Biochemist: The target is a polyketide cyclase / dehydrase and lipid transport protein from Pseudohongiella nitratireducens.

Target sequence: MKKALITLSALSTLAFSTFTLAEPEYAAIALQIDVEGTASEVWSQVGEDYCSISDWLGVDCTISEGDGEIGTVRVLAGGRITEIMVAKTPLSYGYTQPAIPGEFHNLYHGFMEARPIDANNTQLRYTVMLDVSNHADQAAKDEDLARRRATFERALGNMKAMVEGE

Starting minibinder: RRRRRRRRRRRRRERLYDFFDQFRDLQNEYQRKRQQPGALTQEEYREFSRLYFRYEDLYWNGGDLDDIEDVLRQLRELLR

This is the structural model for those sequences.
């Protein structure tokens, strides 16, 4: 019924802490592209080196801690963006950008994977998950997701070009 | 010619890092104001989003550095 907001207002009056604690509003972007090559060949060029992101996303990257296992830290944009590897298989990794309390953040997580399609073809998958609640309305949330989707679609295209001998 | 090209790339990168730091500070000011009832009007929220997306487009897609600086100035005025 269209009166849910009125009901919540009444409960807020009863509860009296009139502050609202922002809850994350998680959204996910899941993308893929088909690439010629075995999964191992593809991964060796785009994912095995954690800083390969500098080649296909166009940001500078250095490793500040770790040797490629879970816990390895890459720093981008002159150390201004931190991404900690939190999951790894031979053909995938997942990472998170740490949140600093009180600071603006998107609770940003990424996952990239090479999955074999057949003997000579691989599907690269890239998933991004983030909190969109920092945006004031749905139009801004939709625009943020659309812009991020376009960015990672281009990144996947760059990975394909790298592997296929562009 | 190579030394001049390397020096120009380094100066652009240094300005972009400075812009990044300024934008981060403005994002943090925005976050603080969001948590204060009435600190930002609906129009100010929408204007932040517009400037945020314009900054992101310019910064990551090779935009004019003076345009980036102008967006940061507008964000500073907005969040004053």

Structural biologist: All structures and binding effects here are computed predictions, not experimental measurements.

Biochemist: What happens with the binder mutations Y30→Q, Y45→E and E56→G?

Structural biologist: Y30 rests against target F104 and hydrogen-bonds to the backbone of target N134. Y45 lies on target A136, and E56 grazes target R147. The mutant scores far below the starting design. It sits differently, with the new residues only brushing target I70, V86 and F111. Losing two aromatic rings may unseat it, but no mutation can be singled out.

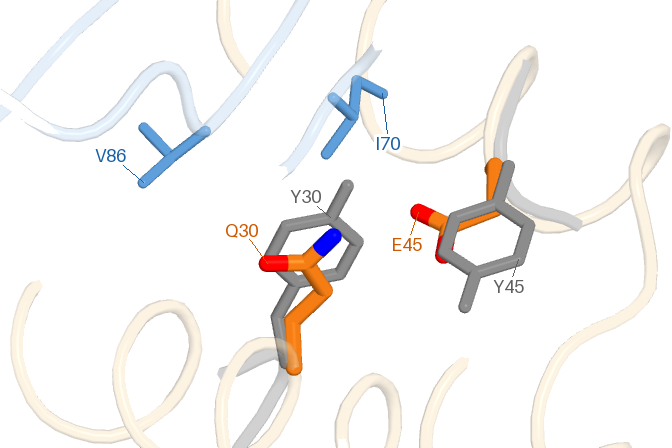
Y30→Q and Y45→E near target I70 and V86, overlaid in the mutant's pose, with old side chains gray, new ones orange and target residues blue. Dashes in these pictures mark polar contacts in a single prediction; the description keeps to bonds found in a majority of the models.

Biochemist: What about Y17→Q, E56→D and W60→Y?

Structural biologist: Y17 nestles against target A77, G78 and R80, hydrogen-bonding to target D60 and the G78 and R80 region. E56 skims target R147, and W60 covers target V59. Predicted binding is much weaker, and the binder cannot be placed reliably. All three side chains shrink, so lost packing is a plausible cause.

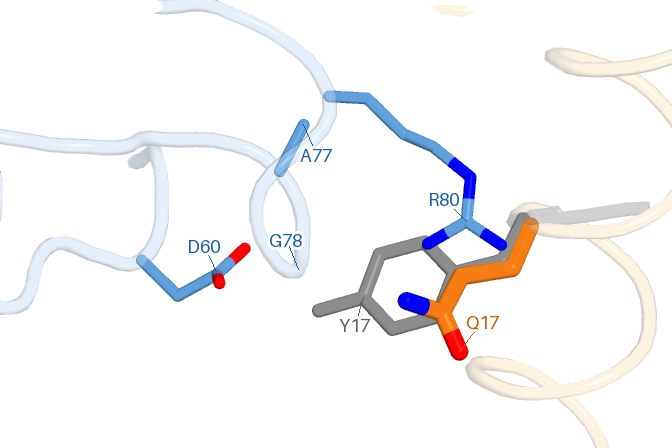
Y17→Q overlaid on the earlier pose, with target D60, A77, G78 and R80.

Biochemist: And R46→H alone?

Structural biologist: R46, in the binder's second helix, only just reaches target D137. Predicted affinity falls sharply, with no dependable binding mode. Histidine is shorter and mostly neutral, so attraction to the aspartate may fade, though so faint a contact hardly explains the drop.

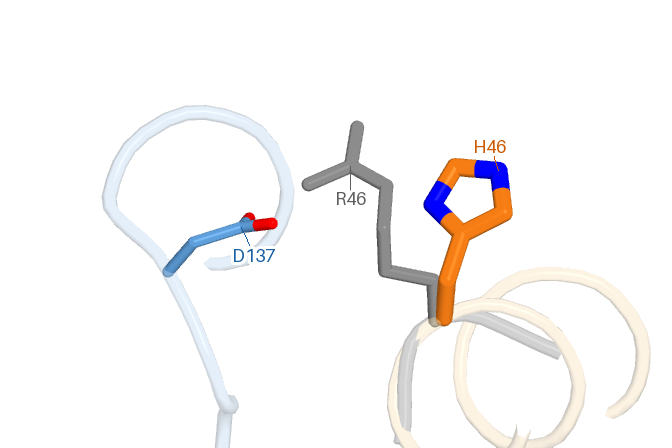
R46→H overlaid on the earlier pose, beside target D137.

Biochemist: How do Y17→Q, R34→N and E56→Q fare?

Structural biologist: Y17 holds the target patch around D60 and R80, and E56 lies near target R147. R34 hydrogen-bonds to target N134 and the backbone of target S133. This mutant scores far below the start, and its placement is uncertain. The amides may lack the ring's surface and the arginine's reach.

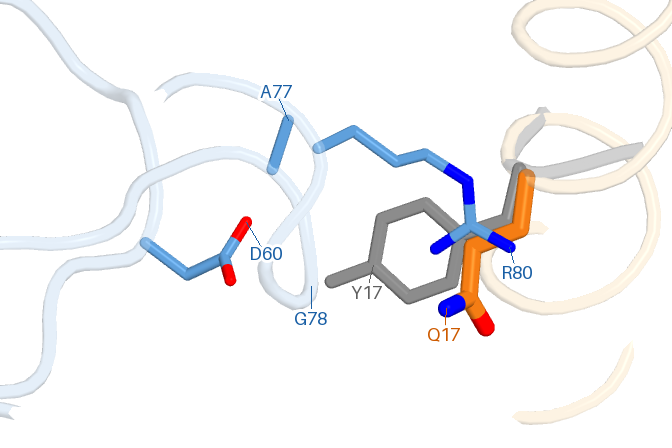
Y17→Q among target D60, A77, G78 and R80, overlaid on the earlier pose.

Biochemist: What do R13→K, Y45→E and N61→D do?

Structural biologist: R13 has no lasting target contact, Y45 leans on target A136, and N61 brushes target R154. Predicted affinity rises, and all three mutations carry forward in the new running best. E45 still leans on target A136, while K13 and D61 have no steady partners. Binder Q31 takes over packing against target N134 from binder R34 and hydrogen-bonds to that backbone. Added negative charge might suit the target's nearby arginines, but the contacts don't settle the cause.

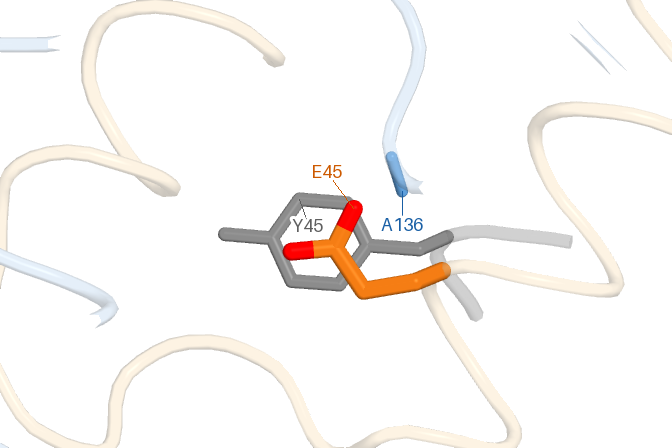
Y45→E beside target A136.

Biochemist: From there, what about F20→Y, Q31→E and F53→M?

Structural biologist: F20 sits on target R80 and I81, and Q31 on target F104 and N134. F53 spans target H135, A140, E143, D144 and R147. The mutant is predicted to bind much more weakly. Y20 keeps its partners, but E31 loses target N134, and M53 loses target H135 and A140. These losses may outweigh gains such as a salt bridge from binder R46 to target D137.

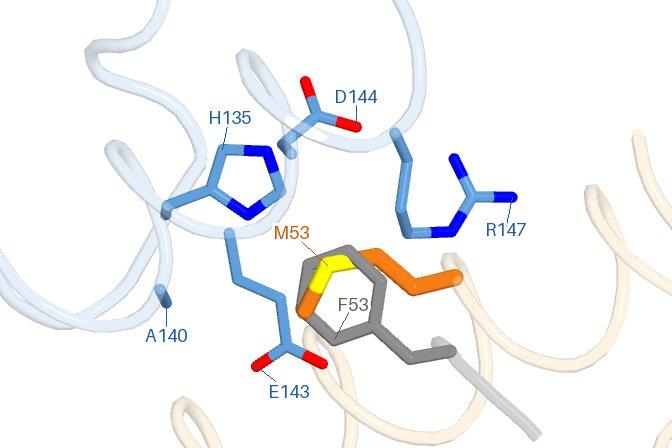
F53→M with target H135, A140, E143, D144 and R147.

Biochemist: And Q36→G, E45→Q and S49→T?

Structural biologist: Q36 is a loop residue without a regular partner, E45 rests on target A136, and S49 grazes target A140. Predicted binding is far weaker. T49 settles against target A140 and binder Y52 hydrogen-bonds to target R148, but Q45 scarcely reaches target A136. Binder Q31 and Y52 also release target N134 and H135, respectively, suggesting a looser hold on that loop.

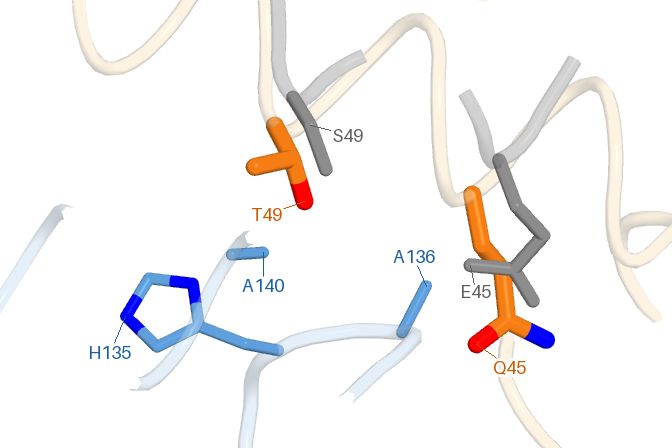
S49→T and E45→Q near target H135, A136 and A140.

Biochemist: What follows from F20→A, F53→P and D57→Q?

Structural biologist: F20 covers target R80 and I81, F53 lies along the target helix bearing R147, and D57 forms a salt bridge with that arginine. Predicted affinity falls steeply, leaving no trustworthy pose. Two rings and a charge disappear, and proline may also distort the binder's second helix.

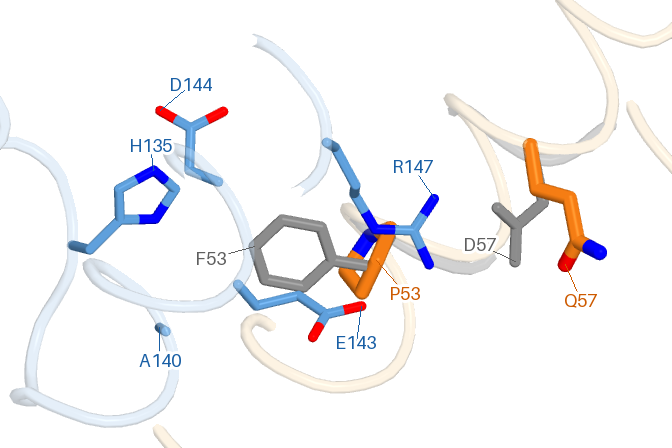
F53→P and D57→Q overlaid on the earlier pose, with target H135, A140, E143, D144 and R147.

Biochemist: How about Y17→D, Q35→A and P37→G?

Structural biologist: Y17 hydrogen-bonds to target D60 and G78, Q35 skims target T20, and P37 has no stable contact. The mutant scores far below the running best, and its position is unresolved. D17 could repel target D60, while glycine could slacken the binder's loop.

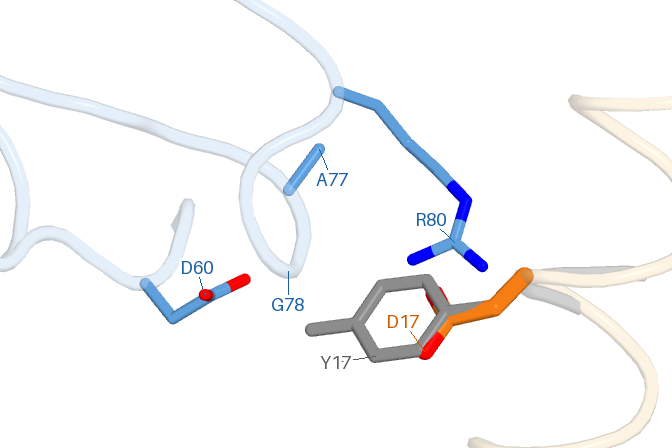
Y17→D overlaid on the earlier pose, with target D60, A77, G78 and R80.

Biochemist: What does R34→E do by itself?

Structural biologist: R34 hydrogen-bonds to the backbone of target S133 and N134. Predicted binding is weaker. E34 finds no steady partner, binder Q31 loses its hydrogen bond to target N134, and binder E45 leaves target A136. The likely reason is that glutamate cannot donate hydrogen bonds to backbone carbonyls as arginine does.

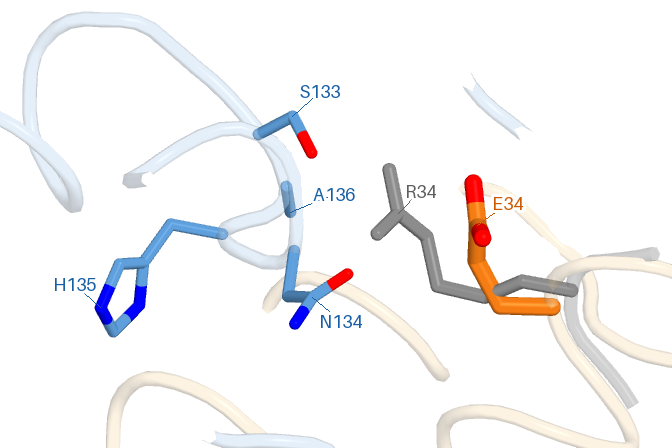
R34→E near target S133, N134, H135 and A136.

Biochemist: And Q36→E?

Structural biologist: Q36 makes no persistent contact from the binder's loop. Predicted affinity is essentially unchanged, so the running best keeps glutamine. E36 is equally unengaged, which probably explains why the charge is tolerated.

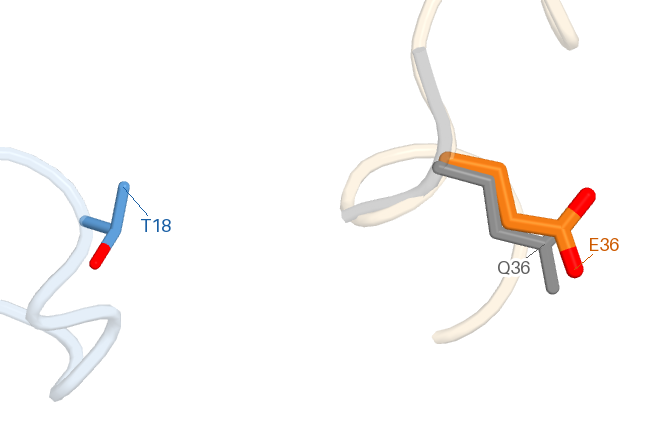
Q36→E with target T18.

Biochemist: What about E56→Q alone?

Structural biologist: E56 has no steady target contact in the running best. The mutant is predicted to bind far more weakly, with no reliable placement. Direct contacts don't explain this, although longer-range attraction to target R147 might matter.

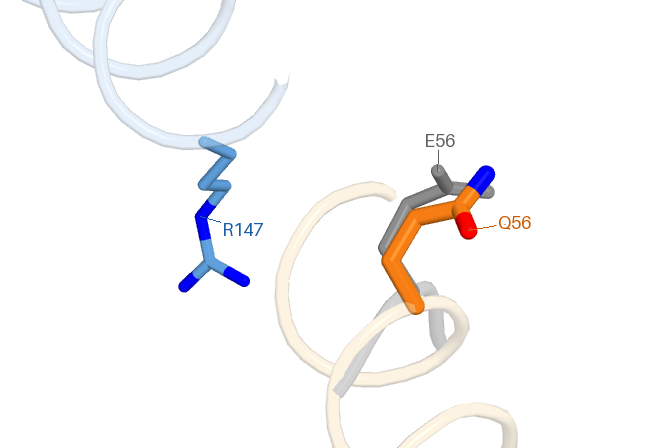
E56→Q overlaid on the earlier pose, near target R147.

Biochemist: How does F53→N fare?

Structural biologist: F53 lies across target H135, A140, E143, D144 and R147. The mutant scores above the running best and replaces it. N53 hydrogen-bonds to the backbone of target A140 and stays against target E143 and D144. Binder R46 now meets target A136 and D137. Binder Q31 lets go of target N134, while binder R34 shifts its bond from that residue's backbone to its side chain. A small amide probably suits this charged surface better than a hydrophobic ring.

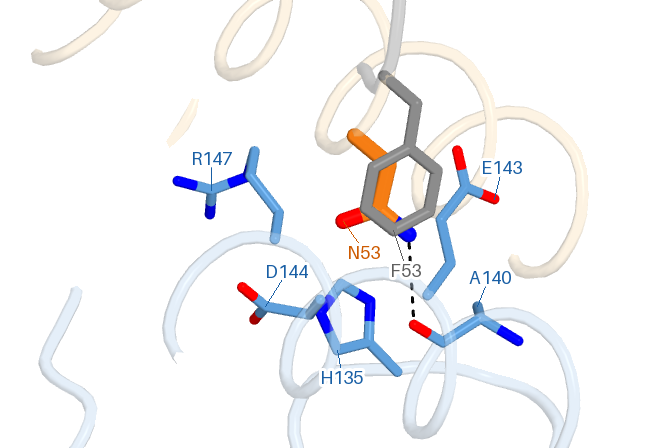
F53→N with target H135, A140, E143, D144 and R147.

Biochemist: What happens with D21→Y, N28→M and R46→D?

Structural biologist: D21 forms a salt bridge with target R80. N28 touches target E103 and hydrogen-bonds to the backbone of target F104, and R46 lies against target A136 and D137. Predicted affinity falls a long way, and no convincing pose emerges. Lost polar bonds could contribute, as could repulsion between D46 and target D137.

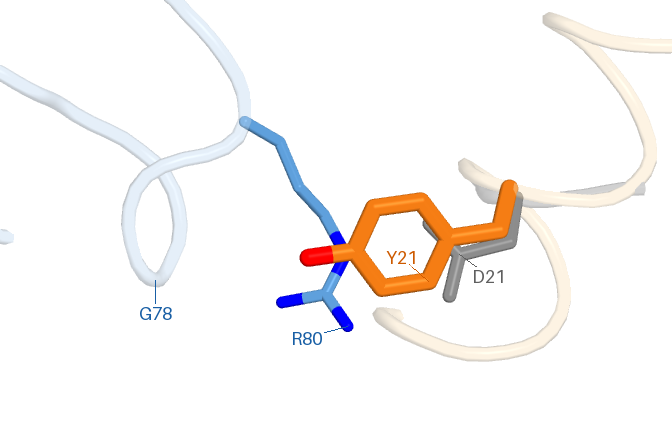
D21→Y overlaid on the earlier pose, beside target G78 and R80.

Biochemist: And R34→Q, N53→A and E56→S?

Structural biologist: R34 hydrogen-bonds to target S133 and N134, N53 bonds to the backbone of target A140, and E56 now has a salt bridge to target R147. Predicted binding is much weaker, with the arrangement too uncertain to assign contacts. Shortening three polar anchors at once is the likely cause.

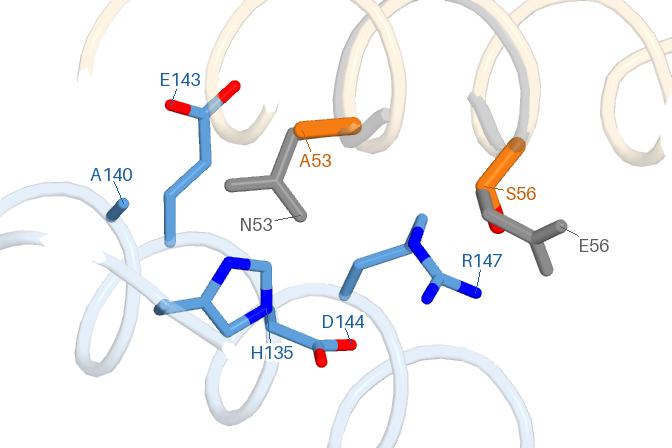
N53→A and E56→S overlaid on the earlier pose, with target H135, A140, E143, D144 and R147.

Biochemist: Which design is best overall?

Structural biologist: The one carrying R13→K, Y45→E, F53→N and N61→D. It scores far above the start, with a confidently predicted interface.

Final sequence: RRRRRRRRRRRRKERLYDFFDQFRDLQNEYQRKRQQPGALTQEEEREFSRLYNRYEDLYWDGGDLDDIEDVLRQLRELLR

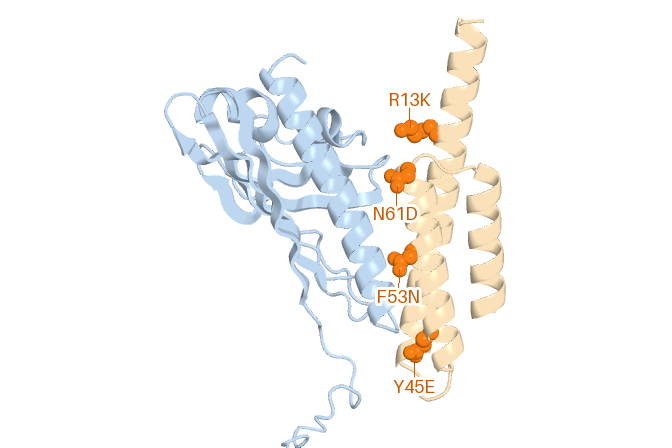
The final complex, with the target pale blue, the binder pale orange and the mutated side chains as orange spheres.

Biochemist: So what does this target want from a binder?

Structural biologist: The predictions favor aromatic packing surrounded by well-matched polar groups. On the binder's first helix, aromatic Y17 and F20 and acidic D21 gather around target R80. The binder's amides Q27, N28 and Q31 engage target F104, and its R34 donates hydrogen bonds to target S133 and N134.

On the second helix, aromatic Y52 covers target F104 and H135, and W60 covers target V59 and I81. Basic R46 meets target D137, while small, polar S49 and N53 bond to the target backbone. Acidic E56 and D61 pair with target R147 and R154, respectively.

Single mutations support arginine at binder positions 34 and 46, glutamate at 56, and asparagine over phenylalanine at 53. The other preferences rest on contacts or combined mutations, so they are less certain. The predictions disfavor neutralizing or reversing those three charges and, more tentatively, removing the ring at 17 or putting proline in the second helix.